# Mutations in a minibinder against ribosome-binding factor A

The target is ribosome-binding factor A from Clostridium botulinum, a bacterial protein that assists maturation of the small ribosomal subunit.

Target sequence: MAKYRAGRINEEVKKEVSNIIHNDIKDPRLSAMVSVTDVNVTKDLKYAKVYVSIFGNEKAKEESLEALKSSVGFIRKEVGRRVKLRNTPEVIIEVDNSIERGMHIDELLHSIKENESNDN

The site spans a group of strands and the helices beside them, including a long helix near the C-terminus. The binder, 66 residues long, lays two helices across this surface.

Starting binder sequence: SRAMRIRDAMREASDYIAKLERDRDYTVRMFRQDGGSEGNVQIARGAIEAALAQTNATLAELKRMQ

The predicted pose of the binder on its target:
Amino acid sequence: MAKYRAGRINEEVKKEVSNIIHNDIKDPRLSAMVSVTDVNVTKDLKYAKVYVSIFGNEKAKEESLEALKSSVGFIRKEVGRRVKLRNTPEVIIEVDNSIERGMHIDELLHSIKENESNDN
Amino acid sequence: SRAMRIRDAMREASDYIAKLERDRDYTVRMFRQDGGSEGNVQIARGAIEAALAQTNATLAELKRMQ
Repeated sequence: MAKYRAGRINEEVKKEVSNIIHNDIKDPRLSAMVSVTDVNVTKDLKYAKVYVSIFGNEKAKEESLEALKSSVGFIRKEVGRRVKLRNTPEVIIEVDNSIERGMHIDELLHSIKENESNDN
Repeated sequence: SRAMRIRDAMREASDYIAKLERDRDYTVRMFRQDGGSEGNVQIARGAIEAALAQTNATLAELKRMQ
């Protein structure tokens, strides 16, 4: 018999938030393509950190982020209705910065090569 | 150790590639399903493909150093 787990809550909220963002937000500023990459609900159910990748030109990305942030109340309401948690967490939108991940990986490679040269 | 740093970097590169591939699949699905903004979809795909090409090149270099 399945038990509720922190990971299961995160995945269920992620599924519903993805659906809400894709289908239910009517703000016309939400013009860029948004992918929900991860959700982290705190153990006390106070906060749901929603990590998003936003794809588009800089203006569309900025406007879409503003639309998402202005919609957190609506998103919270729909999550509470759909996921049926004892307490509905406040939604916090965090941008998943792919540029920083790529730069970090390149820095790791360069660091290893620099140490290799010094070890010769 | 050098071997551990290479393995860790390879794991990070592989994880990032997997994320980029999921993002690419998402953009293809959204474009086909609802006819979203073609300009924004094309920009997103371009950025994802560039990041994939760069990260795959880095992973290949790490594998060669192993």

On the target, the strands expose M33, S35 and F55, while the long helix presents the hydrophobic I105, L109 and I112, followed by the charged K113 and E116. All structures and binding effects described here are computed predictions, and however reasonable they seem, none has been measured. Each variant is built on and compared with the reference, the best design up to that point.

## A44L

A44L, in the binder's second helix, is predicted to be damaging. The original alanine rests against target F55, and with leucine the complex cannot be modelled reliably. A plausible inference is that the helix lies too close to the aromatic ring to admit a larger side chain. The starting design remains the reference.

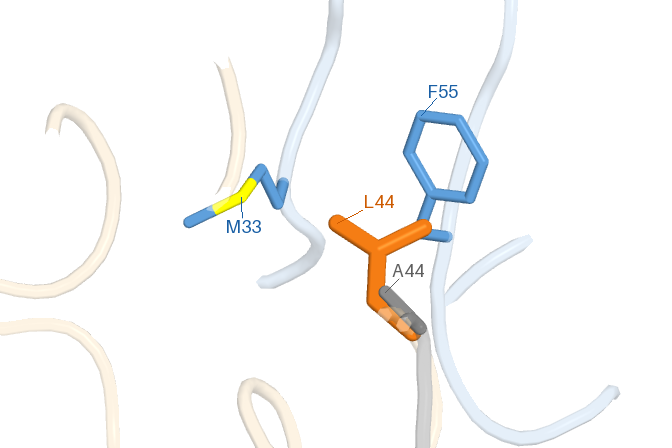
A44L near target M33 and F55, with the variant laid onto the earlier pose; the old side chain is gray, the new one orange and target residues blue. The close-ups each come from a single predicted structure, whose polar contacts are dashed; the text goes by what most predictions agree on, which may be fewer bonds.

## R2A

With R2A, at the start of the first helix, predicted affinity falls. Binder R2 forms a salt bridge with target E116, which alanine cannot supply. The variant has no dependable pose, so the idea that this charge pair anchors the end of the helix remains an inference. Arginine stays.

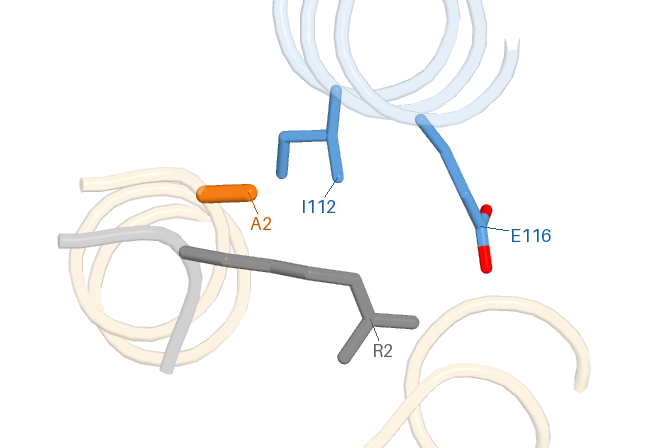
R2A near target I112 and E116, with the variant laid onto the earlier pose.

## D34F

D34F, at the far end of the first helix, is predicted to be strongly advantageous. The aspartate has no consistent partner, whereas phenylalanine lies against target N19 and H22 and makes a backbone hydrogen bond to the latter. The ring probably covers a surface that a short, charged side chain leaves unused.

Neighbouring contacts shift as well. Binder D23 moves from target F55 to T37, near the like-charged D96. Binder Y26 trades a hydrogen bond to the target V34 backbone for contact with target K14, and binder K19 loses its hydrogen bond to target S53. This variant becomes the reference.

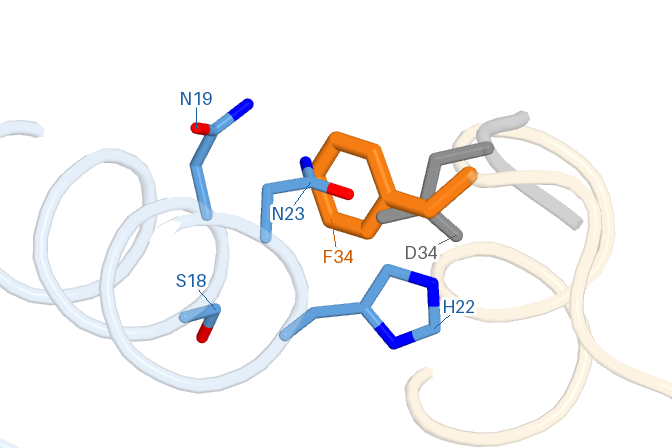
D34F near target S18, N19, H22 and N23, with the old binder laid onto the new pose.

## Y16R

Y16R, midway along the first helix, lowers predicted affinity. The tyrosine lies across target S98, R101, G102 and I105 and hydrogen-bonds to the S98 backbone. Arginine keeps that bond and adds another to the target R101 backbone, but packs only against G102 and I105. Positive charge beside target R101 may offset the added bond. The mutation is dropped.

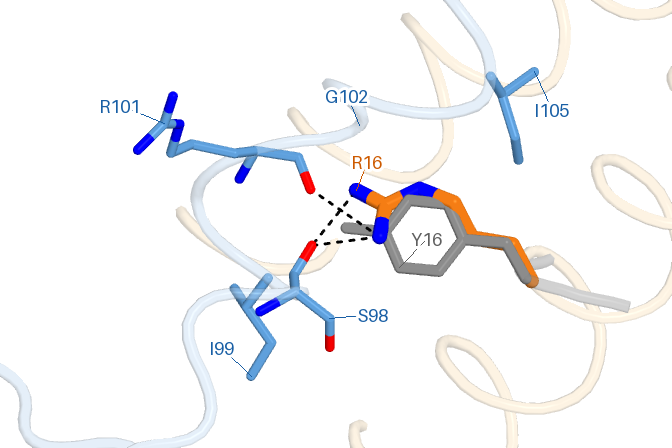
Y16R beside target S98, R101, G102 and I105.

## I6R

Predicted affinity with I6R, early in the first helix, is lower. Isoleucine makes a hydrophobic contact with target I112, which arginine only grazes. Binder R2 gains a salt bridge to target D119, while binder M65 loses contact with target L109. A charged group seems poorly suited to this nonpolar patch, and the reference stands.

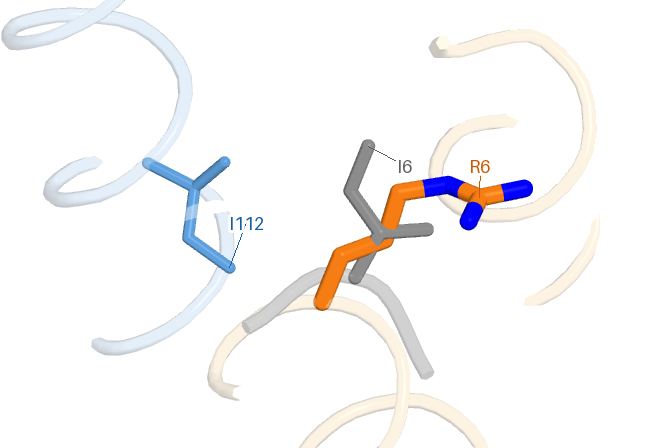
I6R beside target I112.

## I6V

I6V is predicted to be tolerated, leaving affinity about the same. Valine still reaches target I112, suggesting that nonpolar character matters more here than exact length. The reference keeps isoleucine.

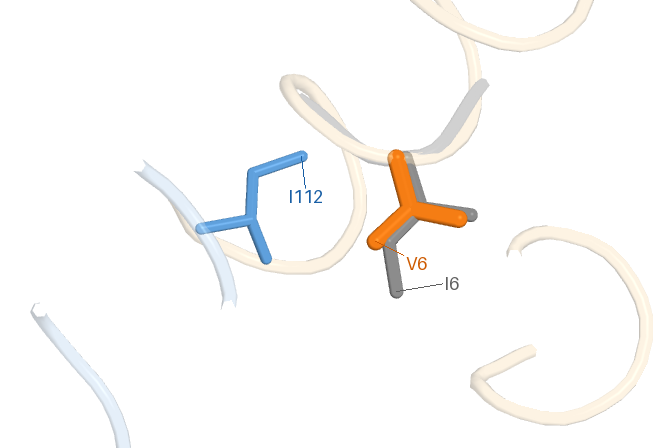
I6V beside target I112.

## D23E

When D23E lengthens an acidic side chain in the first helix, predicted affinity falls. Glutamate retains contact with target T37 and adds a hydrogen bond to target S53, but remains near the negative charge of target D96. Among other shifts, binder T27 loses its hydrogen bond and packing with target S35, and binder E12 its bond to target H104. These losses may outweigh the gain, and aspartate is kept.

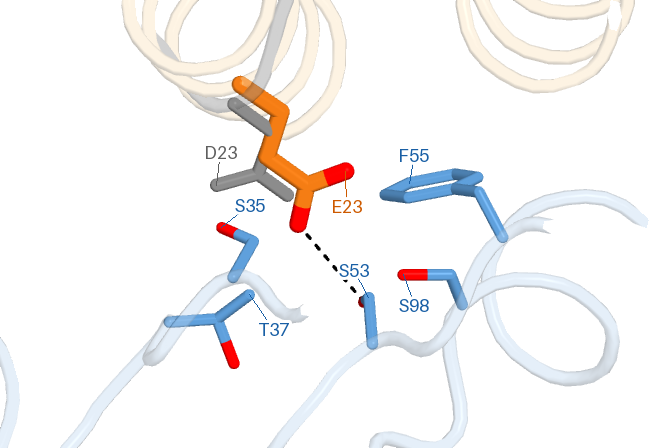
D23E near target S35, T37 and S53, with the old binder laid onto the new pose.

## R2K+F31L+A47L

The combination R2K+F31L+A47L is predicted to be damaging. In the first helix, binder K2 preserves the salt bridge to target E116, and binder L31 still meets target M33. In the second, L47 loses the contact that alanine makes with target F55, and binder I48 also leaves that ring. Binder F34 gives up its contact with target N19 and its backbone bond to target H22. Disturbed packing around target F55 is a possible cause, but no mutation is isolated and none is carried forward.

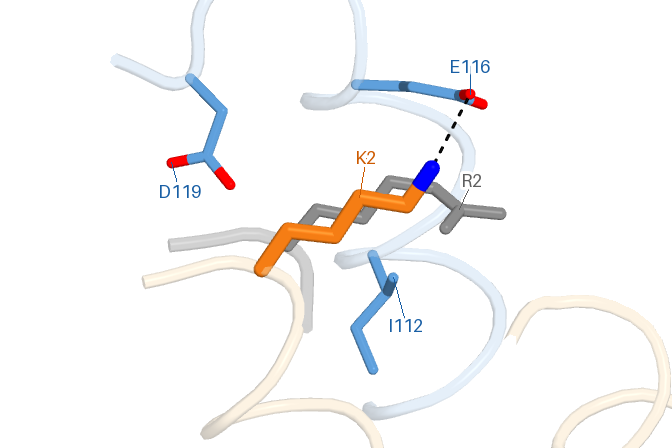
R2K near target I112, E116 and D119.

## T27I+V41I+A44V

For T27I+V41I+A44V, predicted affinity is much lower. Binder I27 still touches target S35 but lacks the hydroxyl through which threonine hydrogen-bonds to it. Binder position 41, in the second helix, has no lasting target contact before or after. Binder V44 adds target M33 to its contact with F55, while binder I48 loses that ring. Crowding would agree with A44L, though the missing hydrogen bond could matter too. The reference is unchanged.

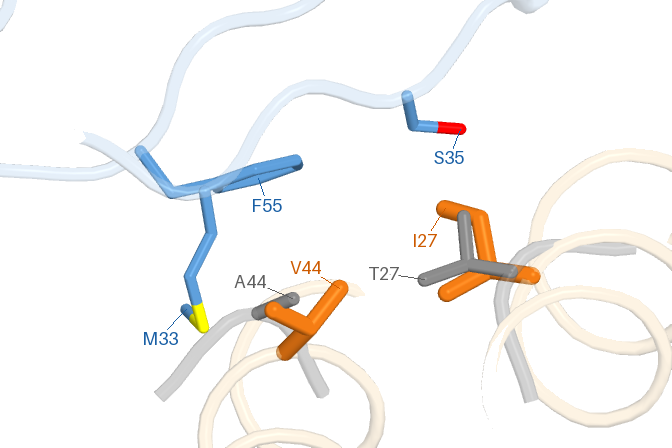
A44V and T27I near target M33, S35 and F55.

## F31G+A44E+E61D

F31G+A44E+E61D is predicted to be severely damaging, and no reliable pose emerges. In the reference, binder F31 covers target M33, binder A44 meets target F55, and binder E61 touches target L109 and pairs with target K113. Glycine removes a ring, glutamate brings charge to a nonpolar contact, and aspartate shortens the reach of a salt bridge. Any of these could contribute, and all are discarded.

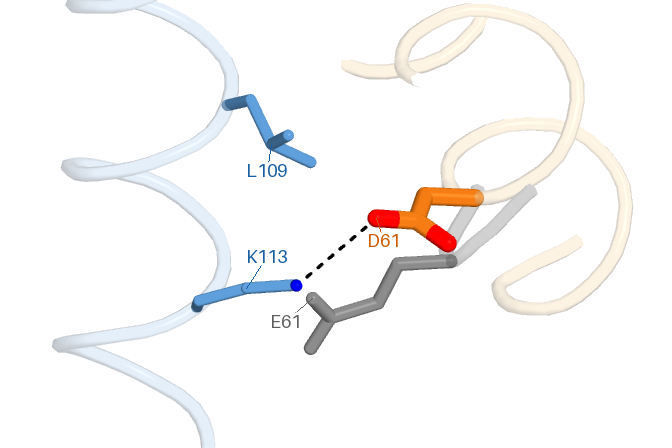
E61D near target L109 and K113.

## E12R

The charge reversal E12R, in the first helix, gives lower predicted affinity. Glutamate hydrogen-bonds to target H104, whereas arginine merely brushes target H104, I105 and L108. Binder F34 also loses its backbone bond to target H22. A long cationic side chain may be unwelcome near target R101. The mutation is not adopted.

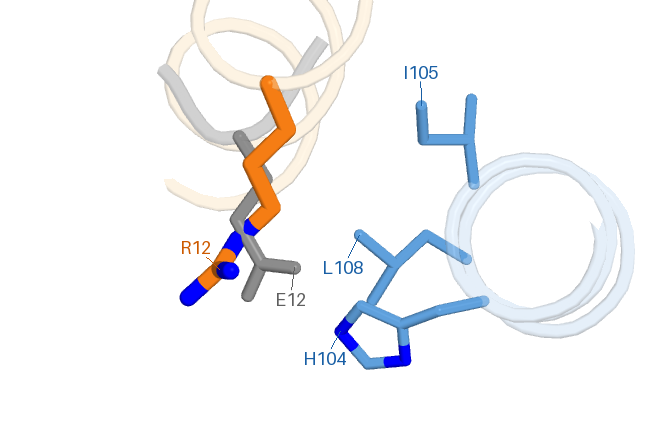
E12R near target H104, I105 and L108.

## I48V

With I48V, in the second helix, predicted affinity falls. Isoleucine reaches target F55, but valine, one carbon smaller, makes no persistent contact. The backbone bond from binder F34 to target H22 is lost here too. Unlike binder position 6, this position appears to need the extra reach, and isoleucine stays.

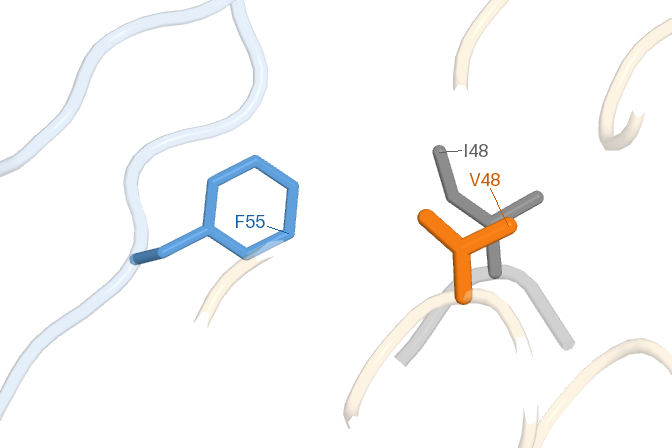
I48V beside target F55.

## K19H

K19H, in the first helix, is predicted to be damaging. Lysine forms a salt bridge with target D96, while histidine makes only glancing contact with target D96, S98 and R101. Being shorter and mostly neutral, histidine probably cannot replace the charge pair. Lysine is retained.

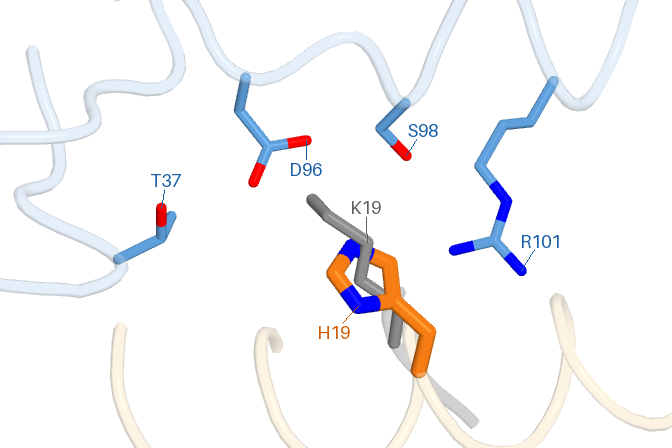
K19H near target D96, S98 and R101.

## R5V+Y16L+G36Y

With R5V+Y16L+G36Y, predicted affinity rises sharply. In the first helix, binder V5 keeps arginine's contact with target I112 without its charge. Binder L16 stays against target S98 and R101 but gives up tyrosine's hydrogen bond and its contacts with target G102 and I105. In the binder's loop, Y36 settles against target H22 and M33, where glycine has no regular partner.

Elsewhere, binder E12 and A13 gain contact with target I105, and binder T27 with target F55. Binder I6, A9 and E12 lose their respective contacts with target I112, L108 and H104. The new aromatic surface in the loop is an appealing explanation, but the mutations are not tested separately. All three enter the reference.

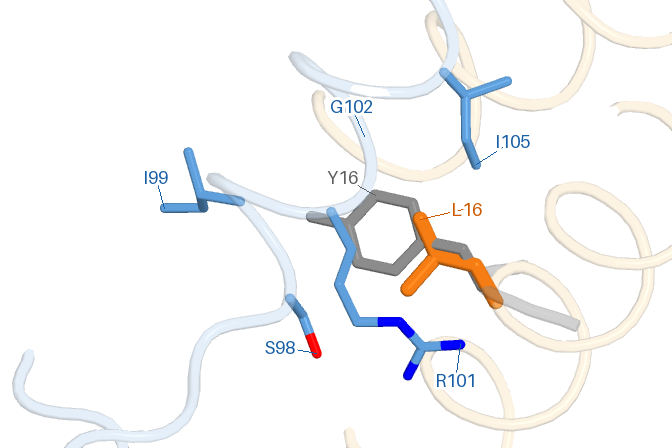
Y16L beside target S98, R101, G102 and I105.

## V5I

V5I leaves predicted affinity essentially unchanged. Both branched side chains rest on target I112, and the extra carbon finds no new partner. Valine remains in the reference.

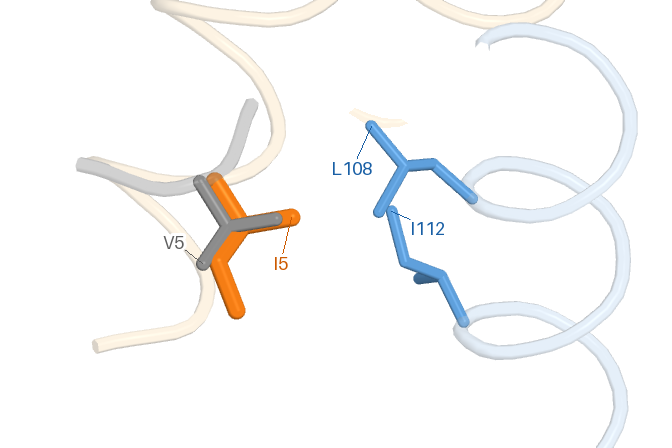
V5I near target L108 and I112.

## E12G

E12G is predicted to be advantageous. In the current reference, the glutamate forms a salt bridge with target R101 and touches target I105, and glycine does neither. Binder I6 regains target I112, while binder K19 and L20 gain packing against target S98 and I99, respectively. Binder A13 and M65 lose contact with target I105 and L109.

The local contacts do not explain the gain, and glycine usually destabilizes a helix. Removing a long side chain may let the helix settle differently, which would also fit the result for E12R. The variant becomes the reference.

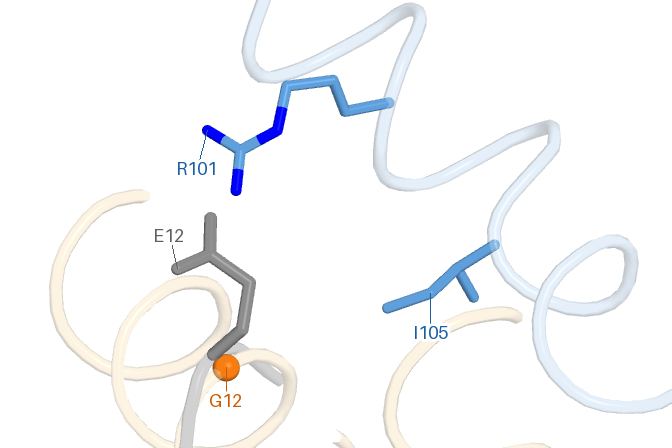
E12G near target R101 and I105.

## K19Y+F31I+E61F

Predicted affinity for K19Y+F31I+E61F is far lower, and the binder cannot be placed with confidence. Tyrosine cannot reproduce the salt bridge from binder K19 to target D96. Isoleucine replaces a ring that now spans target M33, V34, S35 and F55, and phenylalanine adds bulk where binder E61 meets target L109. A cost from losing lysine would agree with K19H, but the individual effects are unresolved. The reference is kept.

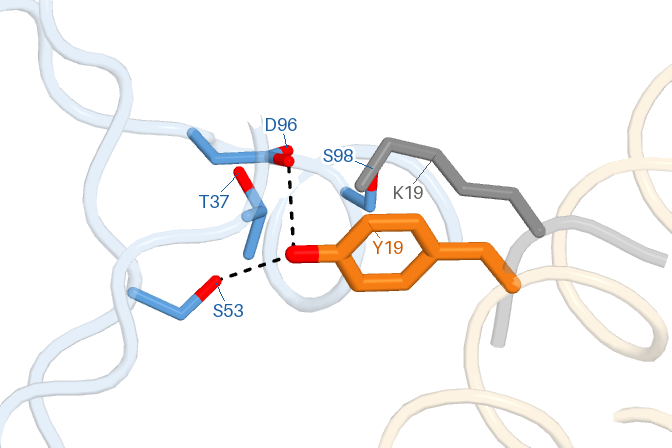
K19Y near target T37, S53, D96 and S98.

## D34F+R5V+Y16L+G36Y+E12G

The best design overall carries D34F+R5V+Y16L+G36Y+E12G. Its predicted affinity is far higher than that of the starting design, and its interface is modelled with confidence.

Final binder sequence: SRAMVIRDAMRGASDLIAKLERDRDYTVRMFRQFGYSEGNVQIARGAIEAALAQTNATLAELKRMQ

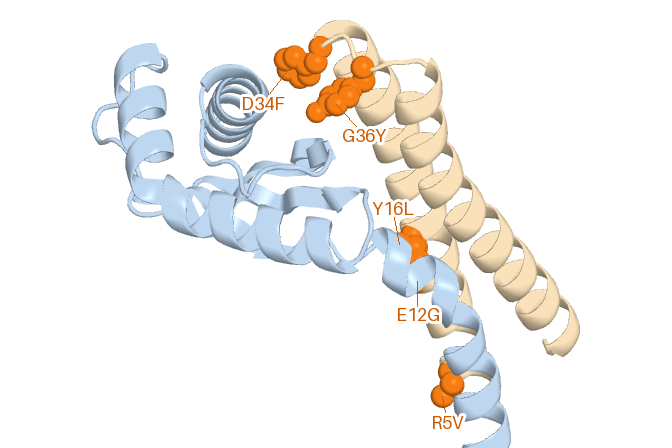
The whole final complex, with the target pale blue, the binder pale orange and the side chains that differ from the start as orange spheres.

Against this target, the predictions favor broad nonpolar coverage supported by well-placed polar pairs. The clearest single gain is an aromatic ring at binder position 34, against target N19 and H22. Binder F31 and Y36 extend that coverage over target M33, although the evidence for them, as for binder V5 and L16, comes from combined mutations. Around target F55, the preferred binder arrangement is alanine at 44 and probably 47, with the full reach of isoleucine at 48.

Along the target's long helix, the predictions favor valine or isoleucine at binder positions 5 and 6, and glycine over glutamate or arginine at 12, while binder T58, L62 and M65 provide further packing. They also favor keeping binder R2 opposite target E116, binder K19 opposite target D96 and, less certainly, binder T27 bonded to target S35. The binder changes to avoid are arginine at 6, 12 or 16, a longer acid at 23, added bulk at 44, a shorter side chain at 48, and loss of the positive charge at 2 or 19.